The surface covered by the binder centred on a helix, with charged and hydrophobic side chains along its length and strands lying beside it. It belonged to a HicB family antitoxin of a type II toxin-antitoxin system from Chloroflexota, and the binder was an antibody Fv. All structures here were predicted, and every verdict on binding was computed from their interfaces rather than measured.

Target sequence: MIDDILRFSMQRHDSENGTYYVINGLEIPLVTDGETIKKALHNLEEAVAAYCDDNALASSPRLEVSFEVDDSGTLEPLAVKS

Starting design: VH: QVQLQESGPGLVKPSETLSLTCTVSGYTIKSGDALNWIRQPFGKGLEWMGYILYSGITVFNPSLKNRVTISRDTSKNQFSLKLSSVTAADTAVYYCARENDRTKDDYWGQGTTVTVSS VL: DIQMTQSPSSLSASVGDRVTITCRASQDISKHLNWYQQKPGKAPKLLIYYANRLQSGVPSRFSGSGSGTDYTFTISSLQPEDIATYFCQQDESISITFGGGTKLEIK

Predicted structure:
Amino acid sequence: MIDDILRFSMQRHDSENGTYYVINGLEIPLVTDGETIKKALHNLEEAVAAYCDDNALASSPRLEVSFEVDDSGTLEPLAVKS
Amino acid sequence: QVQLQESGPGLVKPSETLSLTCTVSGYTIKSGDALNWIRQPFGKGLEWMGYILYSGITVFNPSLKNRVTISRDTSKNQFSLKLSSVTAADTAVYYCARENDRTKDDYWGQGTTVTVSS
Amino acid sequence: DIQMTQSPSSLSASVGDRVTITCRASQDISKHLNWYQQKPGKAPKLLIYYANRLQSGVPSRFSGSGSGTDYTFTISSLQPEDIATYFCQQDESISITFGGGTKLEIK
């Protein structure tokens, strides 16, 4: 059976309208965001629940979110690609 | 009436694991909740240790990341803290706290003192 | 970590006085700043969130303001029951941090 853990990465993104946080699935094609880290994580919970329902996966998988921080403990910016 | 109550040993020996449980009553832990552990050394400020979300996502204070585990048991309406390899510097009052980002609820336990001593 | 520098560390005032406490963040926290009250022997209680929004059930004499790195907490007319230590707290970054606290006493 497949592991019950879903893994994600979170990065900070700076825009004209301020800072927000983007979470990307490492195993599943899921992206969510939020104005704060906590809001992004709550949105992730909702998105995973919907994804699991749509794909007949086990309800309530464990979620692991990884991130990189700078020397001040602030999340590294999301790299912008052209 | 919503109440949070910390429970666990008040005295822990150095190098051992501190283990606390927060029991929630008058309210069932639900989606949107963040369940926090915060400590306050005597005469000092507050230090956030980490939180667990309803889904089980955990976020820890980077200064404590290798020593902290937070878990929840929804069937008992509880969440728990483990802090490994304690030293005298871990002597503090430990609070559990529940917040909900949508409702802006803010509930704290009364705090429990944990002393790390030989 | 985002450091929160809170001042003053202690304050003595009379009933009816206007009280002001300040908090400075080491970097921009975009109003993700909360104010807590901790009465002696009790747990902290949230008073203000998002810099200036009053928590439900909190008297209107409490207020907050600020943006960027600089934030202010005000009690417009100090009451005897306001004896407490007050903390600011940022929740912008991954590591939630508190200011050092301001112990408020009544003369």

The prefixes H: and L: mark the binder's heavy and light chains, and residues without a prefix belong to the target. Numbering runs sequentially along each chain and follows no antibody scheme. At the start, CDR-H2 lay against Lys38, Leu41, His42, Glu45 and Leu63, CDR-H3 met Lys38, Lys39 and Glu46, and CDR-L3 reached Tyr21, Ile37 and Phe67. Each step was built on the parent, meaning the best design so far, and compared with it.

Step 1 paired H:Tyr51Phe in CDR-H2 with L:Glu92Trp in CDR-L3, and gave no change in predicted affinity. Without its hydroxyl, the ring at H:51 still rested on Lys38 but left Leu41. The tryptophan gave up the glutamate's hydrogen bonds to Tyr21 and leaned on Thr36 instead. Gains and losses may have cancelled, but the swaps could not be judged separately. Neither was kept.

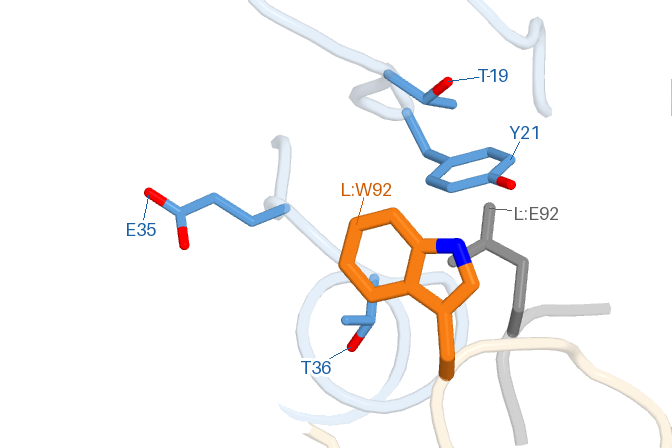
L:Glu92Trp beside Thr19, Tyr21, Glu35 and Thr36, with the old side chain in gray, the new one in orange and target residues in blue. Only one of the repeated predictions is pictured each time, with dashes for its possible hydrogen bonds; some don't hold up in repeat predictions, and the text doesn't count them.

In step 2, the L:Ser93Gln variant showed unchanged binding in the model. The CDR-L3 serine had only grazed Ile37, and the longer glutamine brushed Arg12 and Tyr21 as well without engaging any of them firmly. Extra reach seemed to be worth little without a definite partner, and the parent stayed.

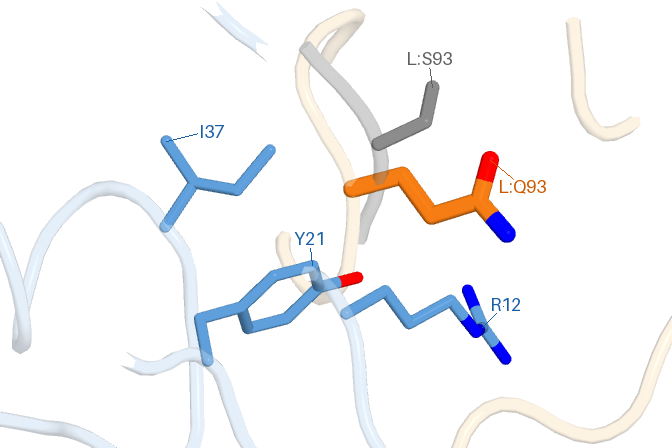
L:Ser93Gln with Arg12, Tyr21 and Ile37.

In step 3, the affinity of the L:Ile96Lys variant was estimated to be lower than the parent's. This CDR-L3 isoleucine had made only glancing contact with Lys38. The variant could not be placed reliably on the target, so any explanation is tentative, but a new positive charge near Lys38 would plausibly be repelled. The swap was dropped.

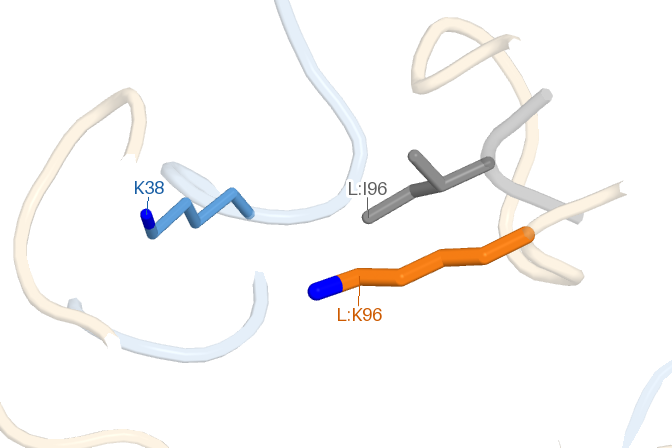
L:Ile96Lys with Lys38.

With H:Gly32Arg in step 4, the binder's predicted hold on the target became much stronger. Glycine, having no side chain, had left this CDR-H1 position just within reach of His42 and Glu45. Arginine lay against His42, hydrogen-bonded to Asn43 and formed a salt bridge with Glu46. Nearby, H:Asp101 gained a salt bridge with Lys39 and packing against His42.

Arginine probably suited the site because its long stem can cover a ring while its charged tip reaches polar partners further on. This variant became the parent.

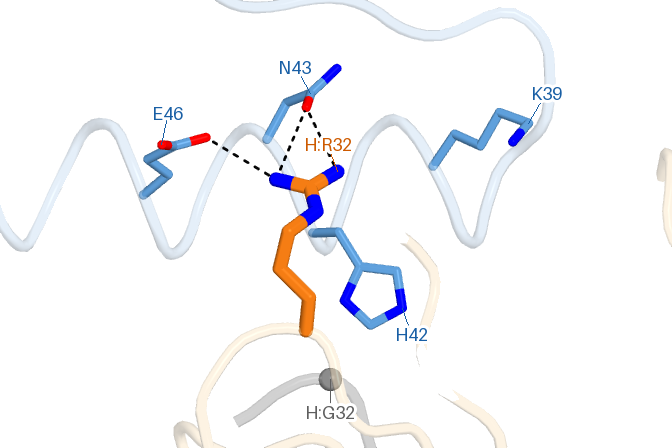
H:Gly32Arg with Lys39, His42, Asn43 and Glu46.

Step 5, L:Asp91Glu in CDR-L3, brought no change in computed affinity. The aspartate had sat at the fringe of Thr36 and Lys38, and the extra methylene let glutamate form a salt bridge with Lys38. However, L:Glu92 lost its packing on Tyr21, and Lys38 already had a partner in H:Glu99. Either might explain why the new bridge added nothing, and the aspartate stayed.

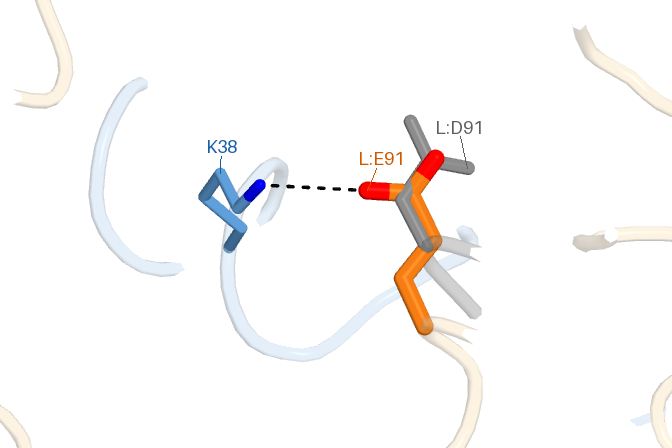
L:Asp91Glu with Lys38.

In step 6, the L:Glu92Phe variant showed about the same modelled binding as the parent. Glutamate had rested against Thr19 and Tyr21 and hydrogen-bonded to the latter, whereas phenylalanine kept only the Thr19 contact. As in step 1, an aromatic residue here went with the loss of the Tyr21 bond at no evident cost, suggesting that the bond was dispensable. The parent was retained.

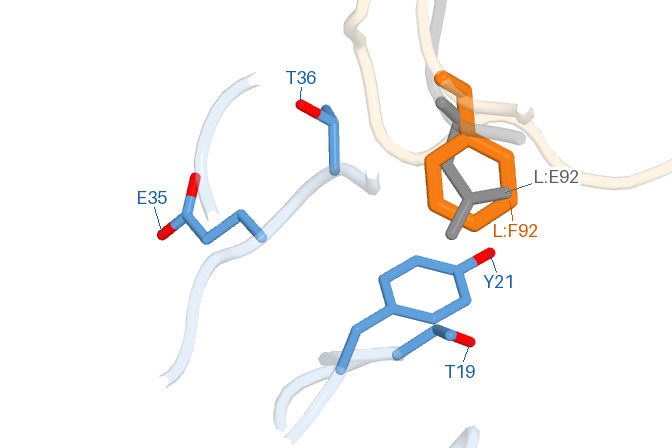
L:Glu92Phe with Thr19, Tyr21, Glu35 and Thr36.

In step 7, the estimated affinity of H:Val59Ile was close to that of the parent. Valine at this CDR-H2 position had touched Leu78, and the slightly larger isoleucine touched Leu41 instead. Trading one leucine for another looked like an even exchange, and valine remained.

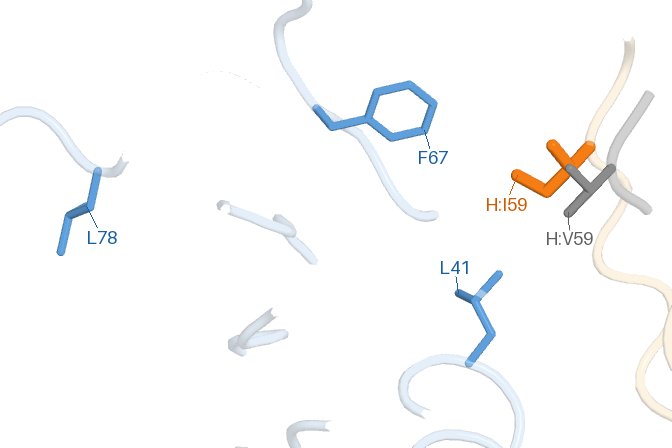
H:Val59Ile with Leu41, Phe67 and Leu78.

With H:Ile57Leu in step 8, the modelled hold on the target was stronger. Isoleucine at this CDR-H2 position had packed against Leu63. Leucine kept that contact and extended it along the strand residues Ala79, Val80 and Lys81. H:Val59 also settled against Ala79, and the backbone of H:Tyr54 hydrogen-bonded to Glu45.

The two isomers are alike in size and hydrophobicity, so shape was the likely cause. Leucine branches one carbon further from the backbone, which apparently fitted this patch better. The variant became the parent.

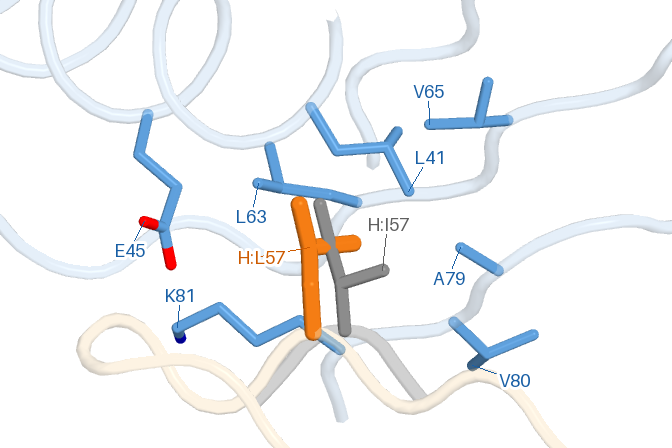
H:Ile57Leu with Leu41, Glu45, Leu63, Val65, Ala79, Val80 and Lys81.

Step 9, H:Thr58Ala, produced no change in expected affinity. This CDR-H2 residue held Val80 through a hydrogen bond between the two backbones, which alanine made just as threonine had. Main-chain bonds can survive the trimming of a side chain, and that probably explains the tolerance. The swap was not carried forward.

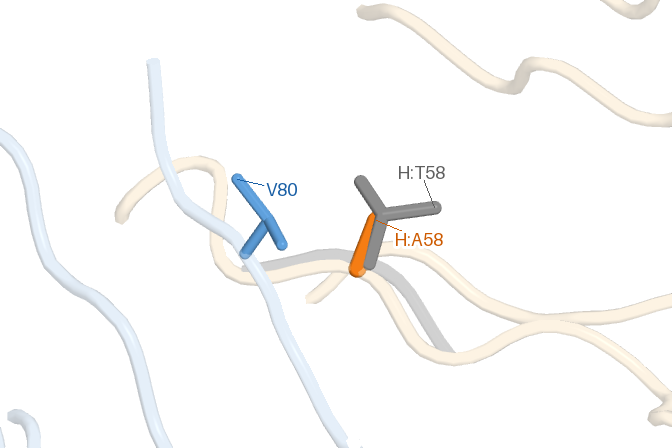
H:Thr58Ala with Val80.

In step 10, the H:Leu57Asp variant showed far poorer predicted binding. Aspartate still touched Leu63 but lost Ala79, Val80 and Lys81, and H:Val59 also came away from Ala79. The new carboxylate sat close to Glu45. Lost hydrophobic packing and repulsion between acids probably both contributed, and leucine stayed.

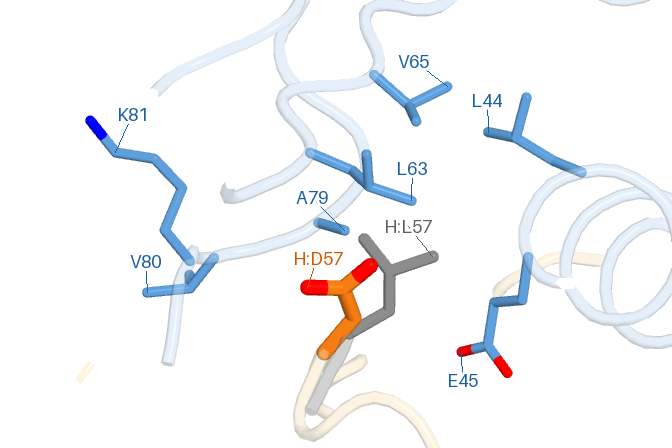
H:Leu57Asp with Leu44, Glu45, Leu63, Val65, Ala79, Val80 and Lys81.

In step 11, the affinity of H:Glu99Pro was estimated to be far below the parent's. The CDR-H3 glutamate had formed a salt bridge with Lys38, and the variant yielded no dependable binding pose. Proline removes the charge, but it also restricts the backbone and lacks an amide hydrogen. The loss could therefore have reflected the missing bridge, a distorted loop or both. Glutamate was retained.

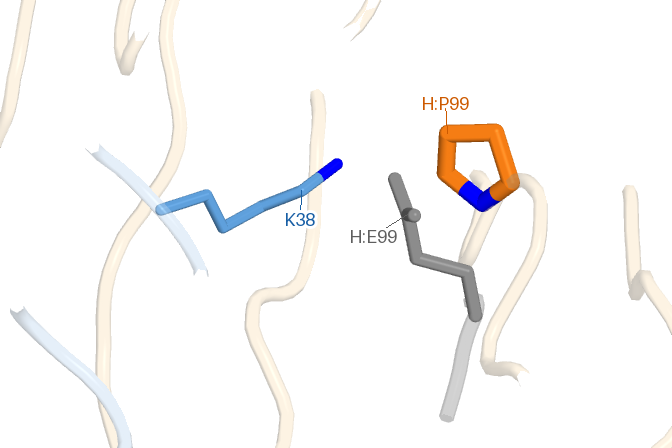
H:Glu99Pro with Lys38, the variant being superimposed on the earlier design's pose.

With H:Arg102Lys in step 12, the computed hold on the target was essentially unchanged. The CDR-H3 arginine had formed a salt bridge with Glu46, which the shorter lysine scarcely reached. That bridge seemed to matter little, perhaps because H:Arg32 also paired with Glu46. The parent stayed.

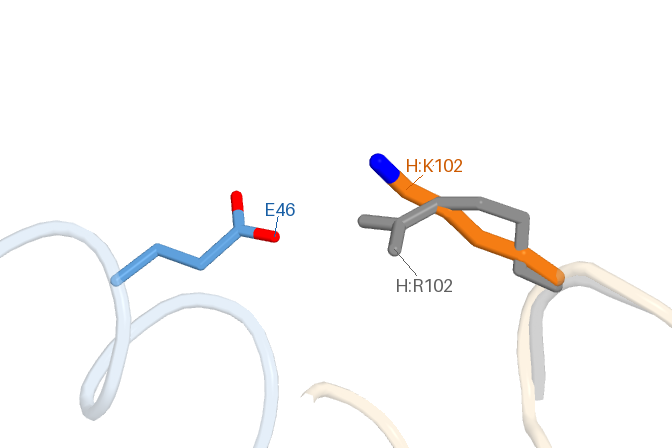
H:Arg102Lys with Glu46.

Step 13, H:Asp101Glu in CDR-H3, gave no change in predicted affinity. Aspartate had bridged to Lys39 and rested on His42. Glutamate lay against both but lost the salt bridge. Exposed ion pairs compete with water and often contribute little, which may have been the case here. The swap was set aside.

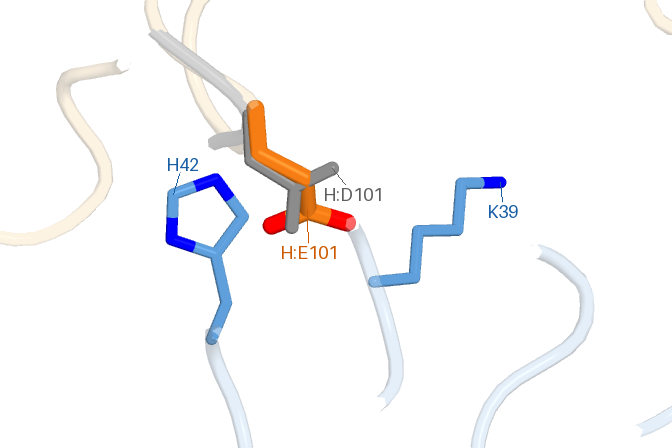
H:Asp101Glu with Lys39 and His42.

In step 14, the H:Ser31Lys variant showed unchanged binding in the prediction. The CDR-H1 serine had been only marginally in touch with Glu46, and lysine found no stable contact with the target. Placing a positive charge in the neighbourhood of an acid was evidently not enough, and serine remained.

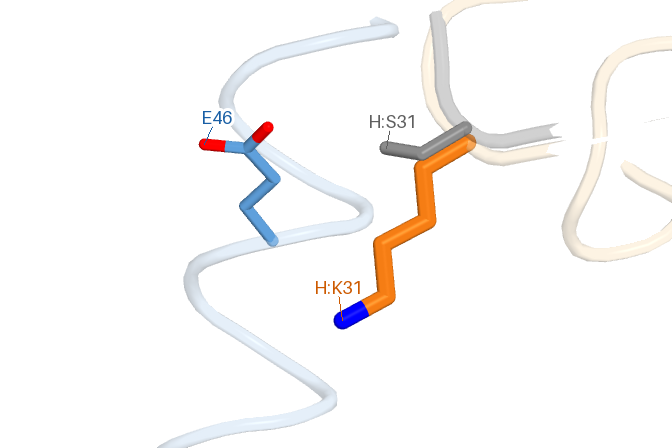
H:Ser31Lys with Glu46.

In step 15, the estimated affinity of H:Arg102Val was close to the parent's. Valine lost the Glu46 bridge and made no lasting target contact, while H:Arg32 came near the similarly charged Lys39. Together with step 12, this suggested that neither the bridge nor a positive charge at H:102 was needed in this background. With nothing gained, arginine stayed.

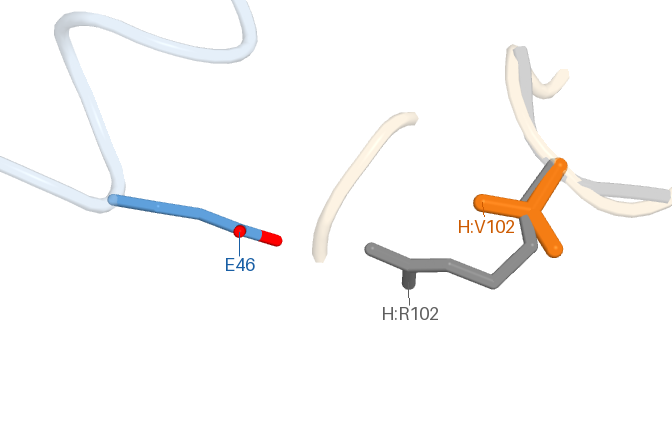
H:Arg102Val with Glu46.

Step 16 combined H:Ser55Gly in CDR-H2 with L:Asp28Ser in CDR-L1, and the predicted hold on the target was stronger. H:Ser55 had touched Glu45 and hydrogen-bonded to it through both side chain and backbone. Glycine kept the backbone bond and added one to Lys81. The backbone bond to Glu45 from H:Tyr54 disappeared while one from H:Gly56 appeared. H:Leu57 gained packing on Leu41, and H:Arg32 gained a backbone hydrogen bond with His42. At L:28, aspartate and serine alike only skimmed Arg12.

Glycine's freedom may have let the loop settle more closely around Glu45, but neither swap was tested alone, so the credit belonged to the pair. Both entered the new parent.

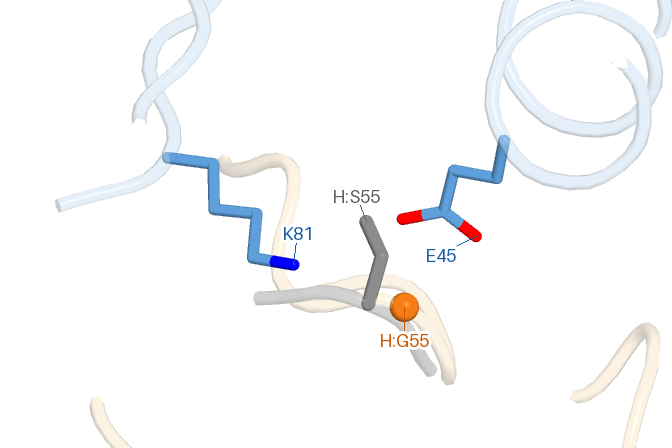
H:Ser55Gly with Glu45 and Lys81.

Step 17, L:Ser30Asn in CDR-L1, brought no change in modelled affinity. Serine had hydrogen-bonded to the backbone of Thr19. Asparagine also bonded to Thr19 and added contact with Gly18, but L:Glu92 lost its packing on Thr19. The exchange appeared balanced, and serine was kept.

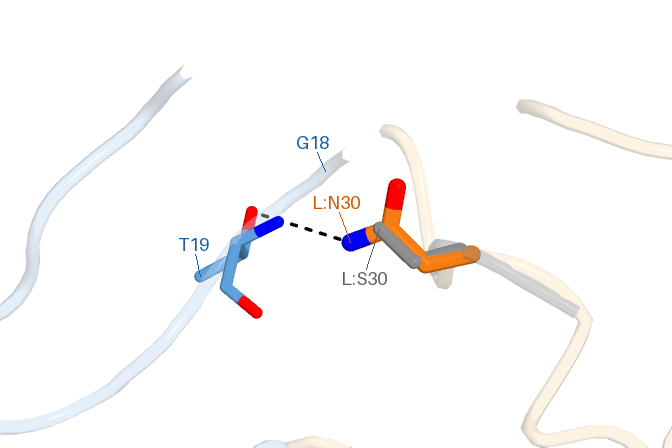
L:Ser30Asn with Gly18 and Thr19.

The best design overall came from step 16 and carried H:Gly32Arg, H:Ser55Gly, H:Ile57Leu and L:Asp28Ser. It was predicted to bind far better than the starting design, with a confidently modelled interface.

Final design: VH: QVQLQESGPGLVKPSETLSLTCTVSGYTIKSRDALNWIRQPFGKGLEWMGYILYGGLTVFNPSLKNRVTISRDTSKNQFSLKLSSVTAADTAVYYCARENDRTKDDYWGQGTTVTVSS VL: DIQMTQSPSSLSASVGDRVTITCRASQSISKHLNWYQQKPGKAPKLLIYYANRLQSGVPSRFSGSGSGTDYTFTISSLQPEDIATYFCQQDESISITFGGGTKLEIK

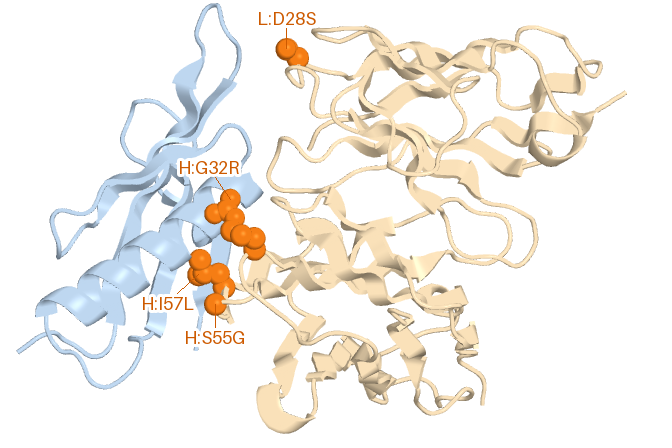
The whole final complex, with the target in pale blue, the binder in pale orange and the side chains that differ from the start as orange spheres.

For this target, the predictions favored a binder anchored on the helix and the strands beside it. At H:32 they favored arginine, long enough to cover His42 and reach Asn43 and Glu46. At H:57 they favored leucine, fitted against Leu41, Leu63 and the stretch from Ala79 to Lys81. Around it, CDR-H2 offered backbone hydrogen bonds to Glu45, Val80 and Lys81, with glycine at H:55 favored in company with serine at L:28. Lys38 was met by the acids H:Glu99 and, in the final model, L:Asp91, while H:Leu53 and L:Ile94 supplied further hydrophobic packing.

The predictions argued against an acid at H:57 beside Glu45, lysine at L:96 near Lys38, and proline in place of H:Glu99. They were largely indifferent to the swaps tried at H:31, H:58, H:59, H:101, H:102, L:30 and L:91 to L:93. What they rewarded most clearly was a side chain whose shape and chemistry suited several neighbouring target residues at once.